# Shaping a nanobody against a DUF6957 protein

The target is a DUF6957 domain-containing protein from Gammaproteobacteria, possibly a single domain of it: MTDDEALKFMRNKRLNVEFCLVRDWIWIDLNVTPAQLAELEKTRRQPVIIFSHRVIYDSMRRWDVGDLVRTSLLHEFRDGFLFQTLNTDYVLLGEGMRKRVALETVGRIFF

The starting binder is a 113-residue nanobody (VHH): DVQLVESGGGLVQPGGSLRLSCAASESISGDFFIAWYRQGPGEQRELVAVIIFLNMKFYADSVKGRFTISRDNAKNMVYLLMSNLRPEDTAVYYCNRFDRRPWGQGTQVTVSS

Here is the predicted structure of the unmutated complex.
């Protein structure tokens, strides 16, 4: 899916959906305890986040060139490319990476 | 609405302490990432502290050992306890979640003799 095709798809899909198109994304599975997983499930979240340094488009202009996109937790993943958090649809374009990371490591990466 | 409101800033002498508060009008128990940022005069906004889940806390090197982030889910509050303040800590301080852009007004901290 090209950038333009993805943009057209998202604009036709919903009137007021906040969305962000990213490339070179990293799908991060978070190591959580069973108790932590249970707490996430109560709020309809999964222990997954996306990191990306390549923003193609952000409907709310949250991210500038050079920013590291850091999503909140996954709510639902649809259609093999639509990473939905409770506030934003992230369109995962092109190829990415998948990693499993401890919560402590995620926090240290930001600094 | 969905915004976090910052308060507790002020004028303080070097070496002093302040506690910043971040009040939510909605539950924050579902927010896994809550952070404090700051923006000094003519500077870019920078991440200062992150609390992940309930109690995992991480800090920028410039504030490590001096600042403490905490959260109280029962009160829908997040705090930044700042001690041993320096003139370089002068900034507008903001709290926010990851992947959210609408910033609050912030709260001004000024460290001056």
């Amino acid at each position: 899916m090209t950038d333009d095709e993805a943009l057209k798809f998202m604009r036709n899909k919903r009137l007021n959906v906040e969305f962000c198109l990213v490339r070179d994304w990293i799908w991060i599975d978070l190591n959580v305890t069973p108790a932590q997983l249970a707490e996430l499930e109560k709020t309809r979240r999964q222990p997954v986040i996306i990191f990306s340094h390549r923003v193609i488009y952000d409907s709310m202009r949250r991210w500038d060139v050079g920013d590291l996109v850091r999503t909140s937790l996954l709510h639902e993943f649809r259609d093999g490319f639509l990473f939905q958090t409770l506030n934003t649809d992230y369109v995962l374009l092109g190829e990415g990476m998948r990693k499993r990371v401890a919560l402590e490591t995620v926090g240290r990466i930001f600094f | 609405d969905v915004q976090l409101v910052e308060s507790g800033g002020g004028l303080v002498q070097p070496g002093g302490s302040l506690r910043l508060s971040c009040a939510a009008s909605e539950s924050i128990s579902g927010d896994f990432f809550i952070a404090w940022y700051r923006q000094g005069p003519g500077e870019q906004r920078e991440l200062v502290a992150v609390i992940i889940f309930l109690n995992m806390k991480f800090y920028a090197d410039s504030v490590k050992g001096r600042f403490t982030i905490s959260r109280d889910n029962a009160k829908n509050m997040v705090y930044l306890l700042m001690s041993n303040l320096r003139p370089e800590d002068t900034a507008v301080y903001y709290c926010n979640r990851f992947d959210r852009r609408p910033w609050g007004q912030g709260t001004q901290v000024t460290v001056s003799s």

The site combines helices, strands and loops. At the start, the binder's CDR1 lies against target L40, I49 and L73. CDR2 spans two helical stretches, around target Q36 and F111, while CDR3 meets a polar patch that includes target R62, D64 and S72. Numbering is sequential along each chain and follows no antibody scheme.

All structures and binding outcomes here come from a computer model, and none is measured. Each round makes substitutions in the reference, the best design so far, and is compared with it.

## The CDR2 tip and the CDR3 loop

What does F53L do at the tip of CDR2?

Predicted binding is weaker, so the starting design remains the reference. The phenylalanine rests against target Q36 and E39, whereas leucine reaches only Q36. Even polar side chains have carbon stems that a ring can cover, and the smaller residue probably covers less of them in this pose.

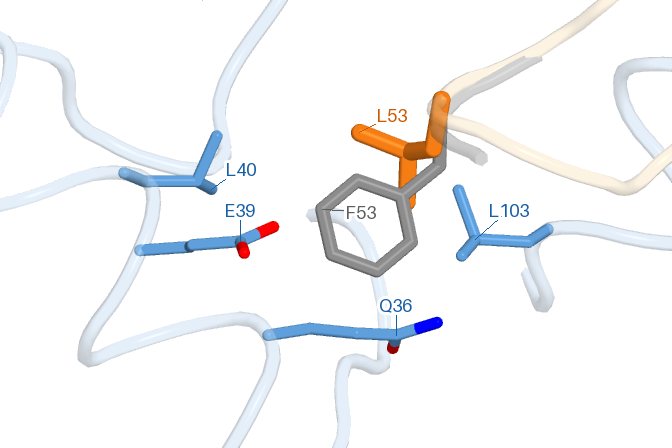
F53L near target Q36, E39, L40 and L103, with the old side chain in gray, the new one in orange and target residues in blue. In every panel, a dashed line is a polar contact in that particular model; only those that persist from model to model count as bonds in the text.

How does the binder respond to F58L and Y59F in CDR2, with F98W and R100A in CDR3?

Together they are predicted to be harmless, and the reference stays. Binder L58 keeps the ring's partners, target E104, G107, R108 and F111, while positions 59 and 100 remain marginal. W98 adds contact with target F51 and V106 and hydrogen bonds to R70 and the T71 backbone. Binder D99, however, loses its bond to target T85, and CDR1 slips off L40 and I49, so gains and losses may cancel.

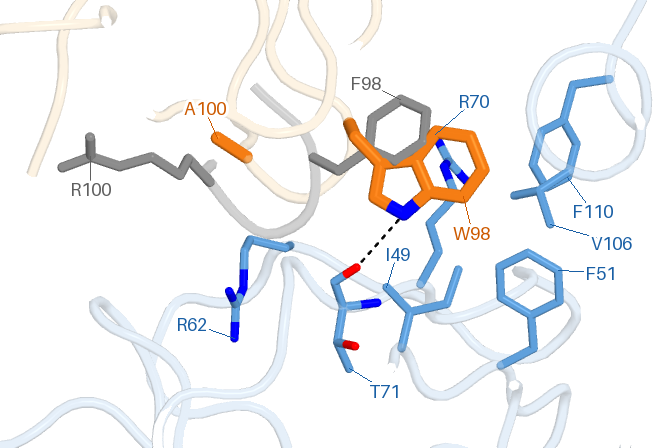
F98W and R100A, with target R62, R70, T71, V106 and F110 among the residues drawn.

What happens with F98M alone?

It is predicted to impair binding and is dropped. The binder's ring lies against target R70 and F110. Methionine keeps F110, leaves R70 and meets V106 and G107, with the whole binder docked differently. The ring may help hold the starting pose, though the rearrangement makes a local cause hard to assign.

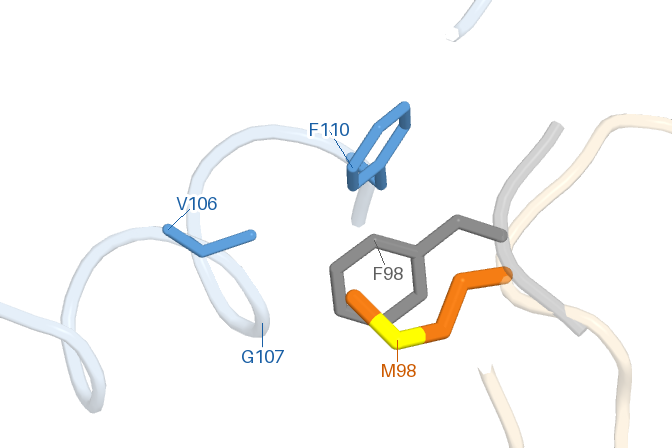
F98M beside target V106, G107 and F110, with the old binder superimposed on the new pose.

What comes of pairing D99M with R101Q in CDR3?

Predicted binding is far weaker, and neither is kept. In the reference, binder D99 hydrogen-bonds to target S72, T85, N87 and Y90, and R101 forms a salt bridge with target D64. Methionine cannot replace that network, and glutamine has no charge. The variant has no reliable pose, so this explanation rests on the old contacts.

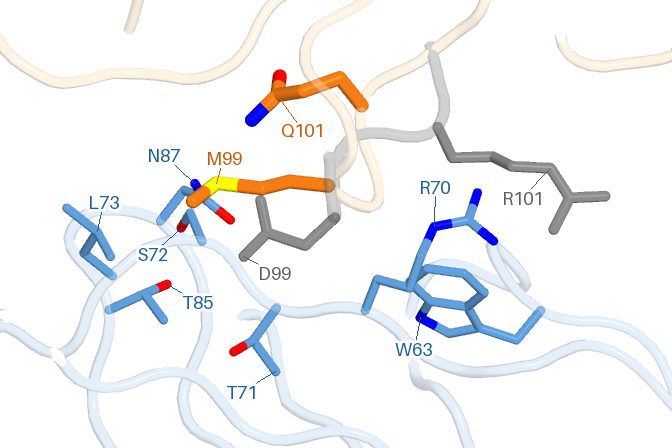
D99M and R101Q near target R70, S72, T85 and N87, with the variant placed on the earlier design's pose.

And D99L by itself?

Leucine is predicted to be harmful and is discarded. Again the model cannot place the binder with confidence. Leucine is close to aspartate in size but has no side-chain oxygens, which suggests that the starting pose depends on polar bonding here.

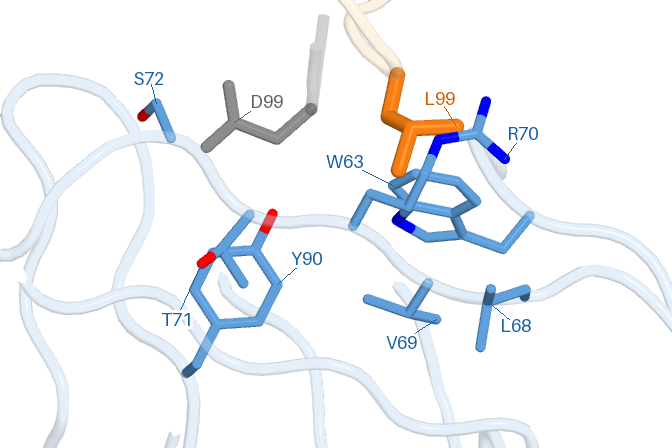
D99L near target R70, T71, S72 and Y90, with the variant overlaid on the earlier design's pose.

## CDR1, CDR2 and the target's helices

What follows from G30N in CDR1 together with F58W in CDR2?

The pair is predicted to impair binding, leaving the reference unchanged. Binder G30 has a backbone hydrogen bond to target R45, and F58 lies along the helix bearing G107 and R108. Asparagine could restrict the loop, or tryptophan could crowd the helix. With no dependable pose, the two possibilities cannot be separated.

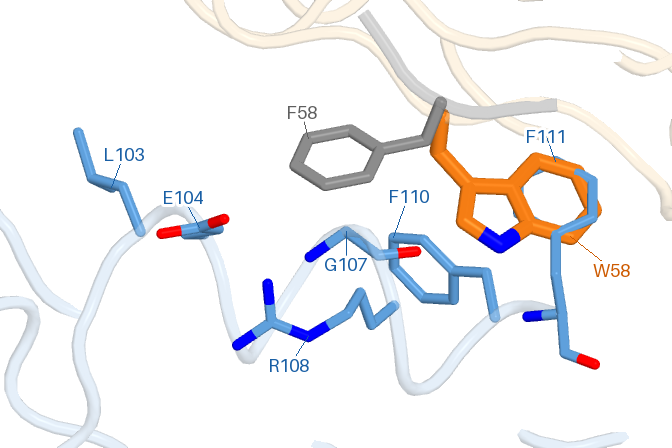
F58W beside target E104, G107, R108 and F111, with the variant set on the earlier design's pose.

How do I52E in CDR2 and R100D in CDR3 fare?

Predicted binding is weaker, and both are set aside. Binder D100 gains hydrogen bonds to target S72, T85 and N87, but these are already D99's partners, and D99 loses N87. Position 52 only grazes target L103 before and after. The new bonds may be largely redundant, and a charge beside that leucine may be costly.

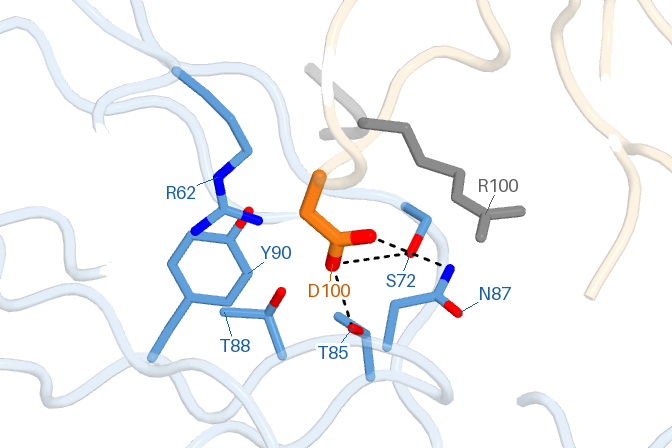
R100D with target R62, S72, T85, N87, T88 and Y90.

What is the effect of L54F in CDR2?

It is predicted to improve binding, and this design becomes the reference. The leucine has no consistent partner, while phenylalanine lies against target Q36, E39, L40 and L103. The pose shifts, bringing binder F53 onto target L30, L73 and L103. CDR1 gives up contacts with R45, L40 and I49, but the nonpolar surface buried by the neighboring rings seems to outweigh that loss.

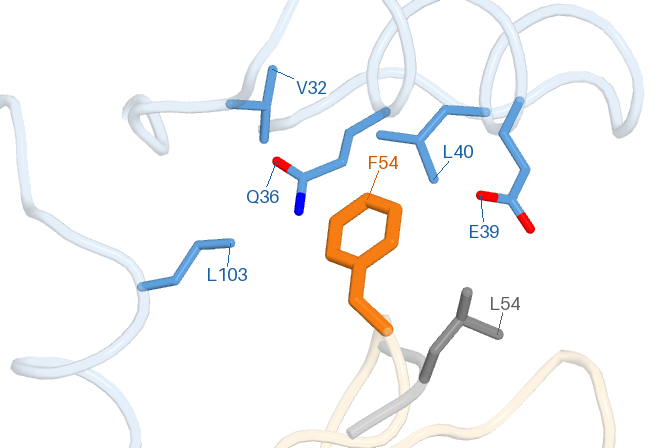
L54F among target V32, Q36, E39, L40 and L103.

What about F58N, farther along CDR2?

The substitution is predicted to be harmful, so F58 stays. Asparagine still meets target G107 and F111 but loses E104 and R108, and CDR3 trades some contacts around R62. Since leucine keeps all of those helix-side partners in the second round, nonpolar coverage may matter more here than the ring itself.

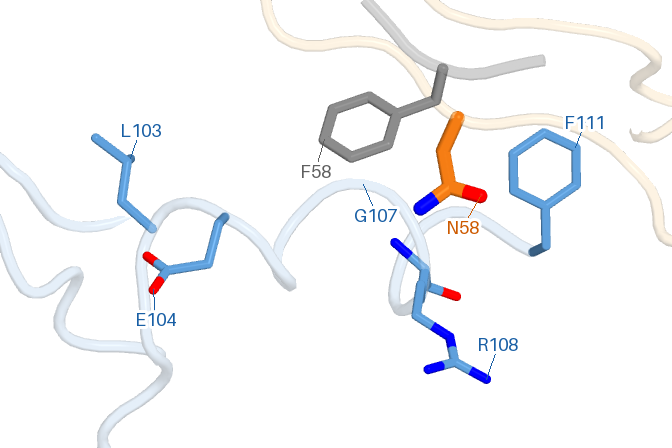
F58N beside target L103, E104, G107, R108 and F111.

How does the design change with V50I and M56V, both in CDR2?

Predicted binding is stronger, and both enter the reference. In the shifted pose, binder V50 rests only on target F111, whereas isoleucine also reaches G107 and F110. V56 keeps methionine's contact with target L103, and binder F58 adds T105. A closer nonpolar fit is a plausible cause, though neither substitution is tested alone.

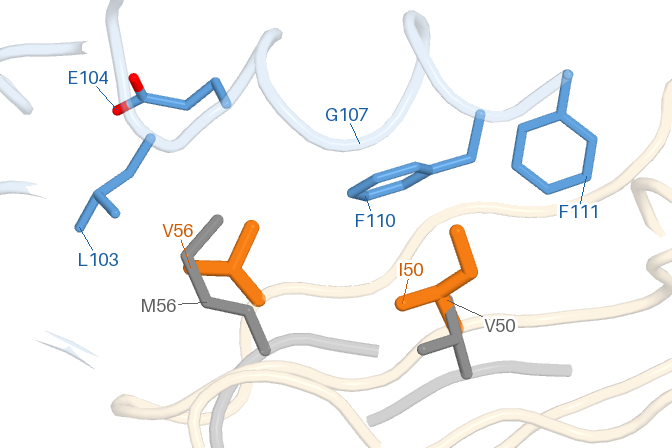
V50I and M56V against target L103, E104, G107, F110 and F111.

## Across the three loops

What do F53Y in CDR2 and D99W in CDR3 bring?

They are predicted to be harmless but offer no gain, and are not adopted. Binder Y53 keeps target L40 and L73 and adds a hydrogen bond to R45. In the current reference, D99 pairs with target R70 instead of its original network, and tryptophan replaces that salt bridge with side-by-side contact. This changed setting may explain why losing the aspartate is now tolerated.

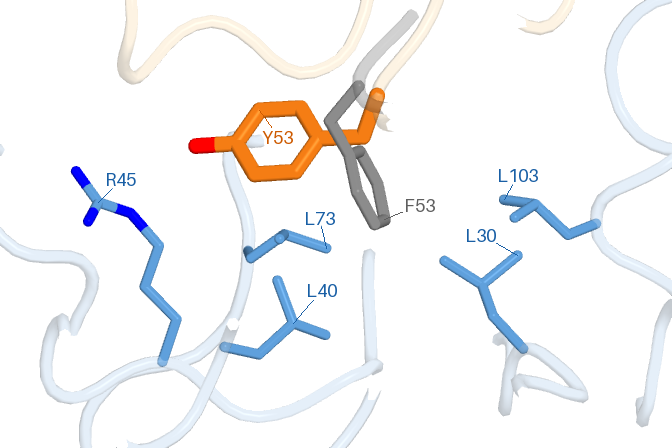
F53Y with target L30, L40, R45, L73 and L103.

What happens when G30A, F53T, F54I and R101K alter all three loops at once?

Predicted binding is about the same, and the reference stands. Binder positions 53 and 54 lose nearly all their contact around target L40. Meanwhile the pose shifts, A30 makes a backbone hydrogen bond to target R45, and K101 forms salt bridges with target D64 and D67. Binder framework residue Y37 also engages target G107 and F110. These gains may make up for the missing rings.

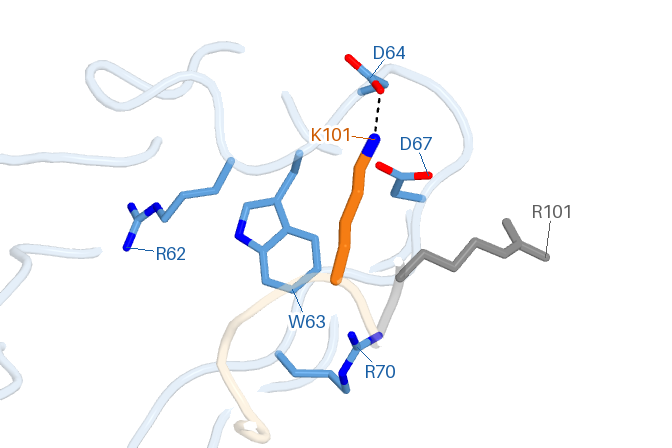
R101K near target R62, W63, D64 and D67, with the old binder superimposed on the new pose.

And another set spanning the loops, F32T, I50V, F58N and R101E?

This combination is predicted to impair binding and is not retained. Binder T32 loses the ring's contacts with target L30, I49 and L73, and V50 keeps only F111. N58 bonds to the target E104 backbone but covers less surface. E101 puts a negative charge near target D64 and D67, where arginine has a salt bridge. Reduced burial and repulsion could both contribute.

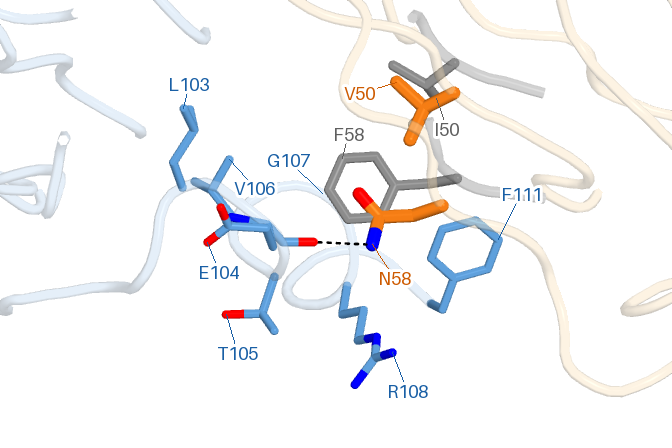
F58N and I50V beside target E104, V106, G107, R108 and F111.

Where do V56L in CDR2 and D99V in CDR3 lead?

Predicted binding is much weaker, so the reference is kept. The binder docks differently, with L56 touching target V32, Q36 and L40 as well as L103. V99 loses the salt bridge to target R70 and only brushes F110 and F111. The leucine's extra contacts belong to another pose, and they do not reveal which substitution causes the move.

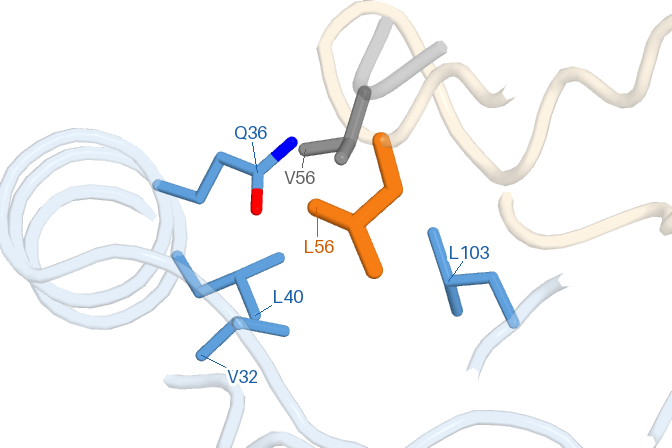
V56L among target V32, Q36, L40 and L103, with the old binder overlaid on the new pose.

How does the CDR2 tip take F53Q and F54Y?

The pair is predicted to be very harmful and is rejected. In a different pose, binder Q53 hydrogen-bonds to target T43 instead of covering L40 and L73. Y54 has no lasting contact, where phenylalanine meets target Q36, E39 and L40. Added polarity probably suits this leucine-rich patch poorly when nothing makes up for the lost burial.

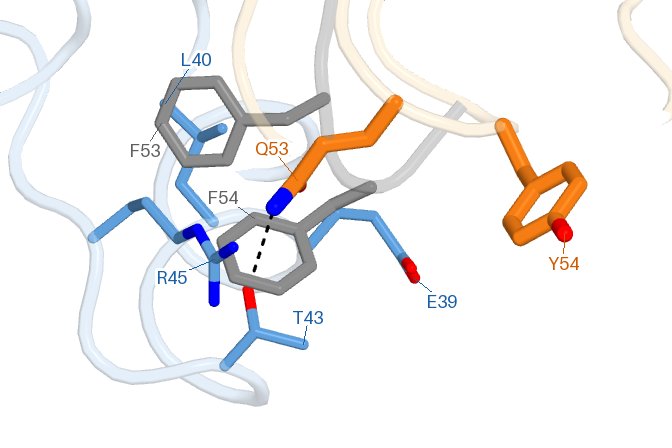
F53Q and F54Y near target E39, L40, T43 and R45, with the old binder placed on the new pose.

What results from rewriting CDR3 with F98G, D99N, R100E and R101K?

The set is predicted to improve binding, and all four join the reference. Binder G98 and N99 make backbone hydrogen bonds to target W63, replacing a ring contact with W63 and the salt bridge to R70. E100 lies against target R62 and W63, removing a clash of positive charges with R62. K101 preserves the backbone bond to R62 and the D64 salt bridge. Better charge matching and a more flexible loop may both help, but no single substitution can be credited.

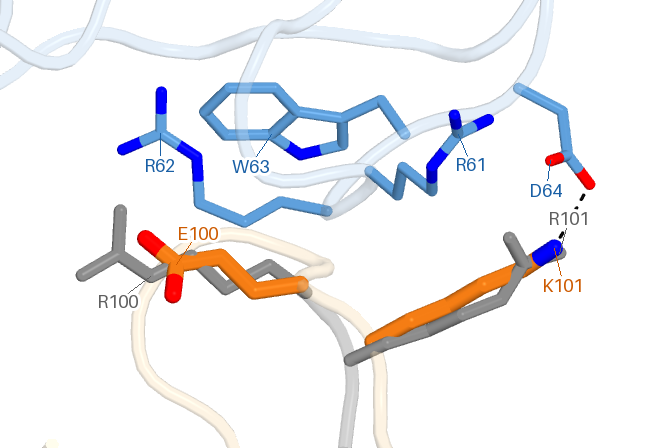
R101K and R100E with target R61, R62, W63 and D64.

What do I50F, F53M and F54N in CDR2 do alongside N99W in CDR3?

Predicted binding is far weaker, and the reference is unchanged. As the pose shifts, binder F50 leaves target F110 and F111 for E104, G107 and R108. M53 loses target R45 and L73, N54 exchanges broad ring contact for a hydrogen bond to E39, and W99 loses the backbone bond to W63. Binder F33 also leaves target R70 and F110, so the damage is probably shared across the interface.

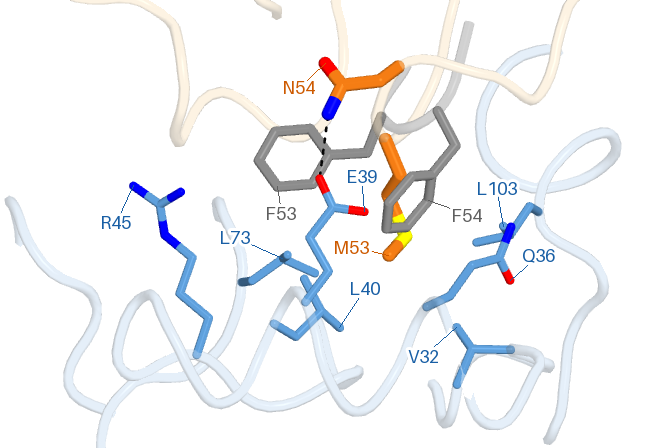
F53M and F54N with target Q36, E39, L40, R45, L73 and L103 among the residues drawn.

## The interface as a whole

The best design carries V50I, L54F, M56V, F98G, D99N, R100E and R101K. Its predicted binding is far stronger than that of the start, and the modelled interface is moderately confident.

Its sequence is: DVQLVESGGGLVQPGGSLRLSCAASESISGDFFIAWYRQGPGEQRELVAIIIFFNVKFYADSVKGRFTISRDNAKNMVYLLMSNLRPEDTAVYYCNRGNEKPWGQGTQVTVSS

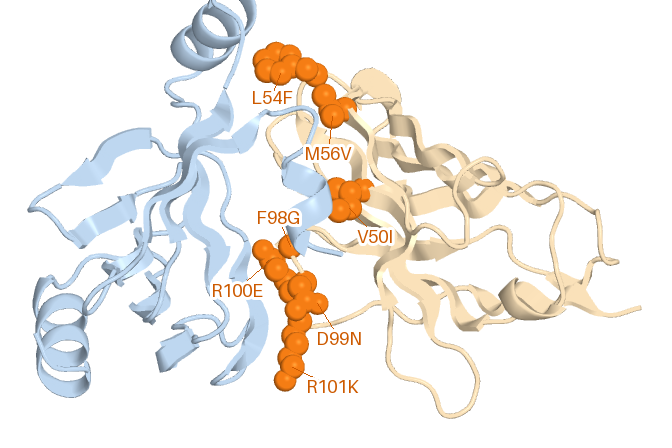
The whole final complex, with the target in pale blue, the binder in pale orange and side chains that differ from the start as orange spheres.

The predictions favor broad nonpolar coverage of this target. Phenylalanines at binder positions 32, 53 and 54 cover the patch around target L30, L40, L73 and L103, with the clearest single gain at 54. Binder F33, L47, I50 and F58 cover the surface around target F110 and F111, while a compact V56 meets L103. Position 58 appears to want a sizable nonpolar side chain.

In CDR3, the predictions favor a flexible, polar loop that bonds through its backbone to target R62 and W63, with glutamate at 100 and a positive residue at 101 facing D64. That support comes from combined substitutions, and what suits positions 98 and 99 depends on the pose.

The predictions argue against small polar residues at binder positions 32 and 58, a negative charge facing target D64 and D67, and giving up the rings at 53 and 54 without compensating contacts elsewhere.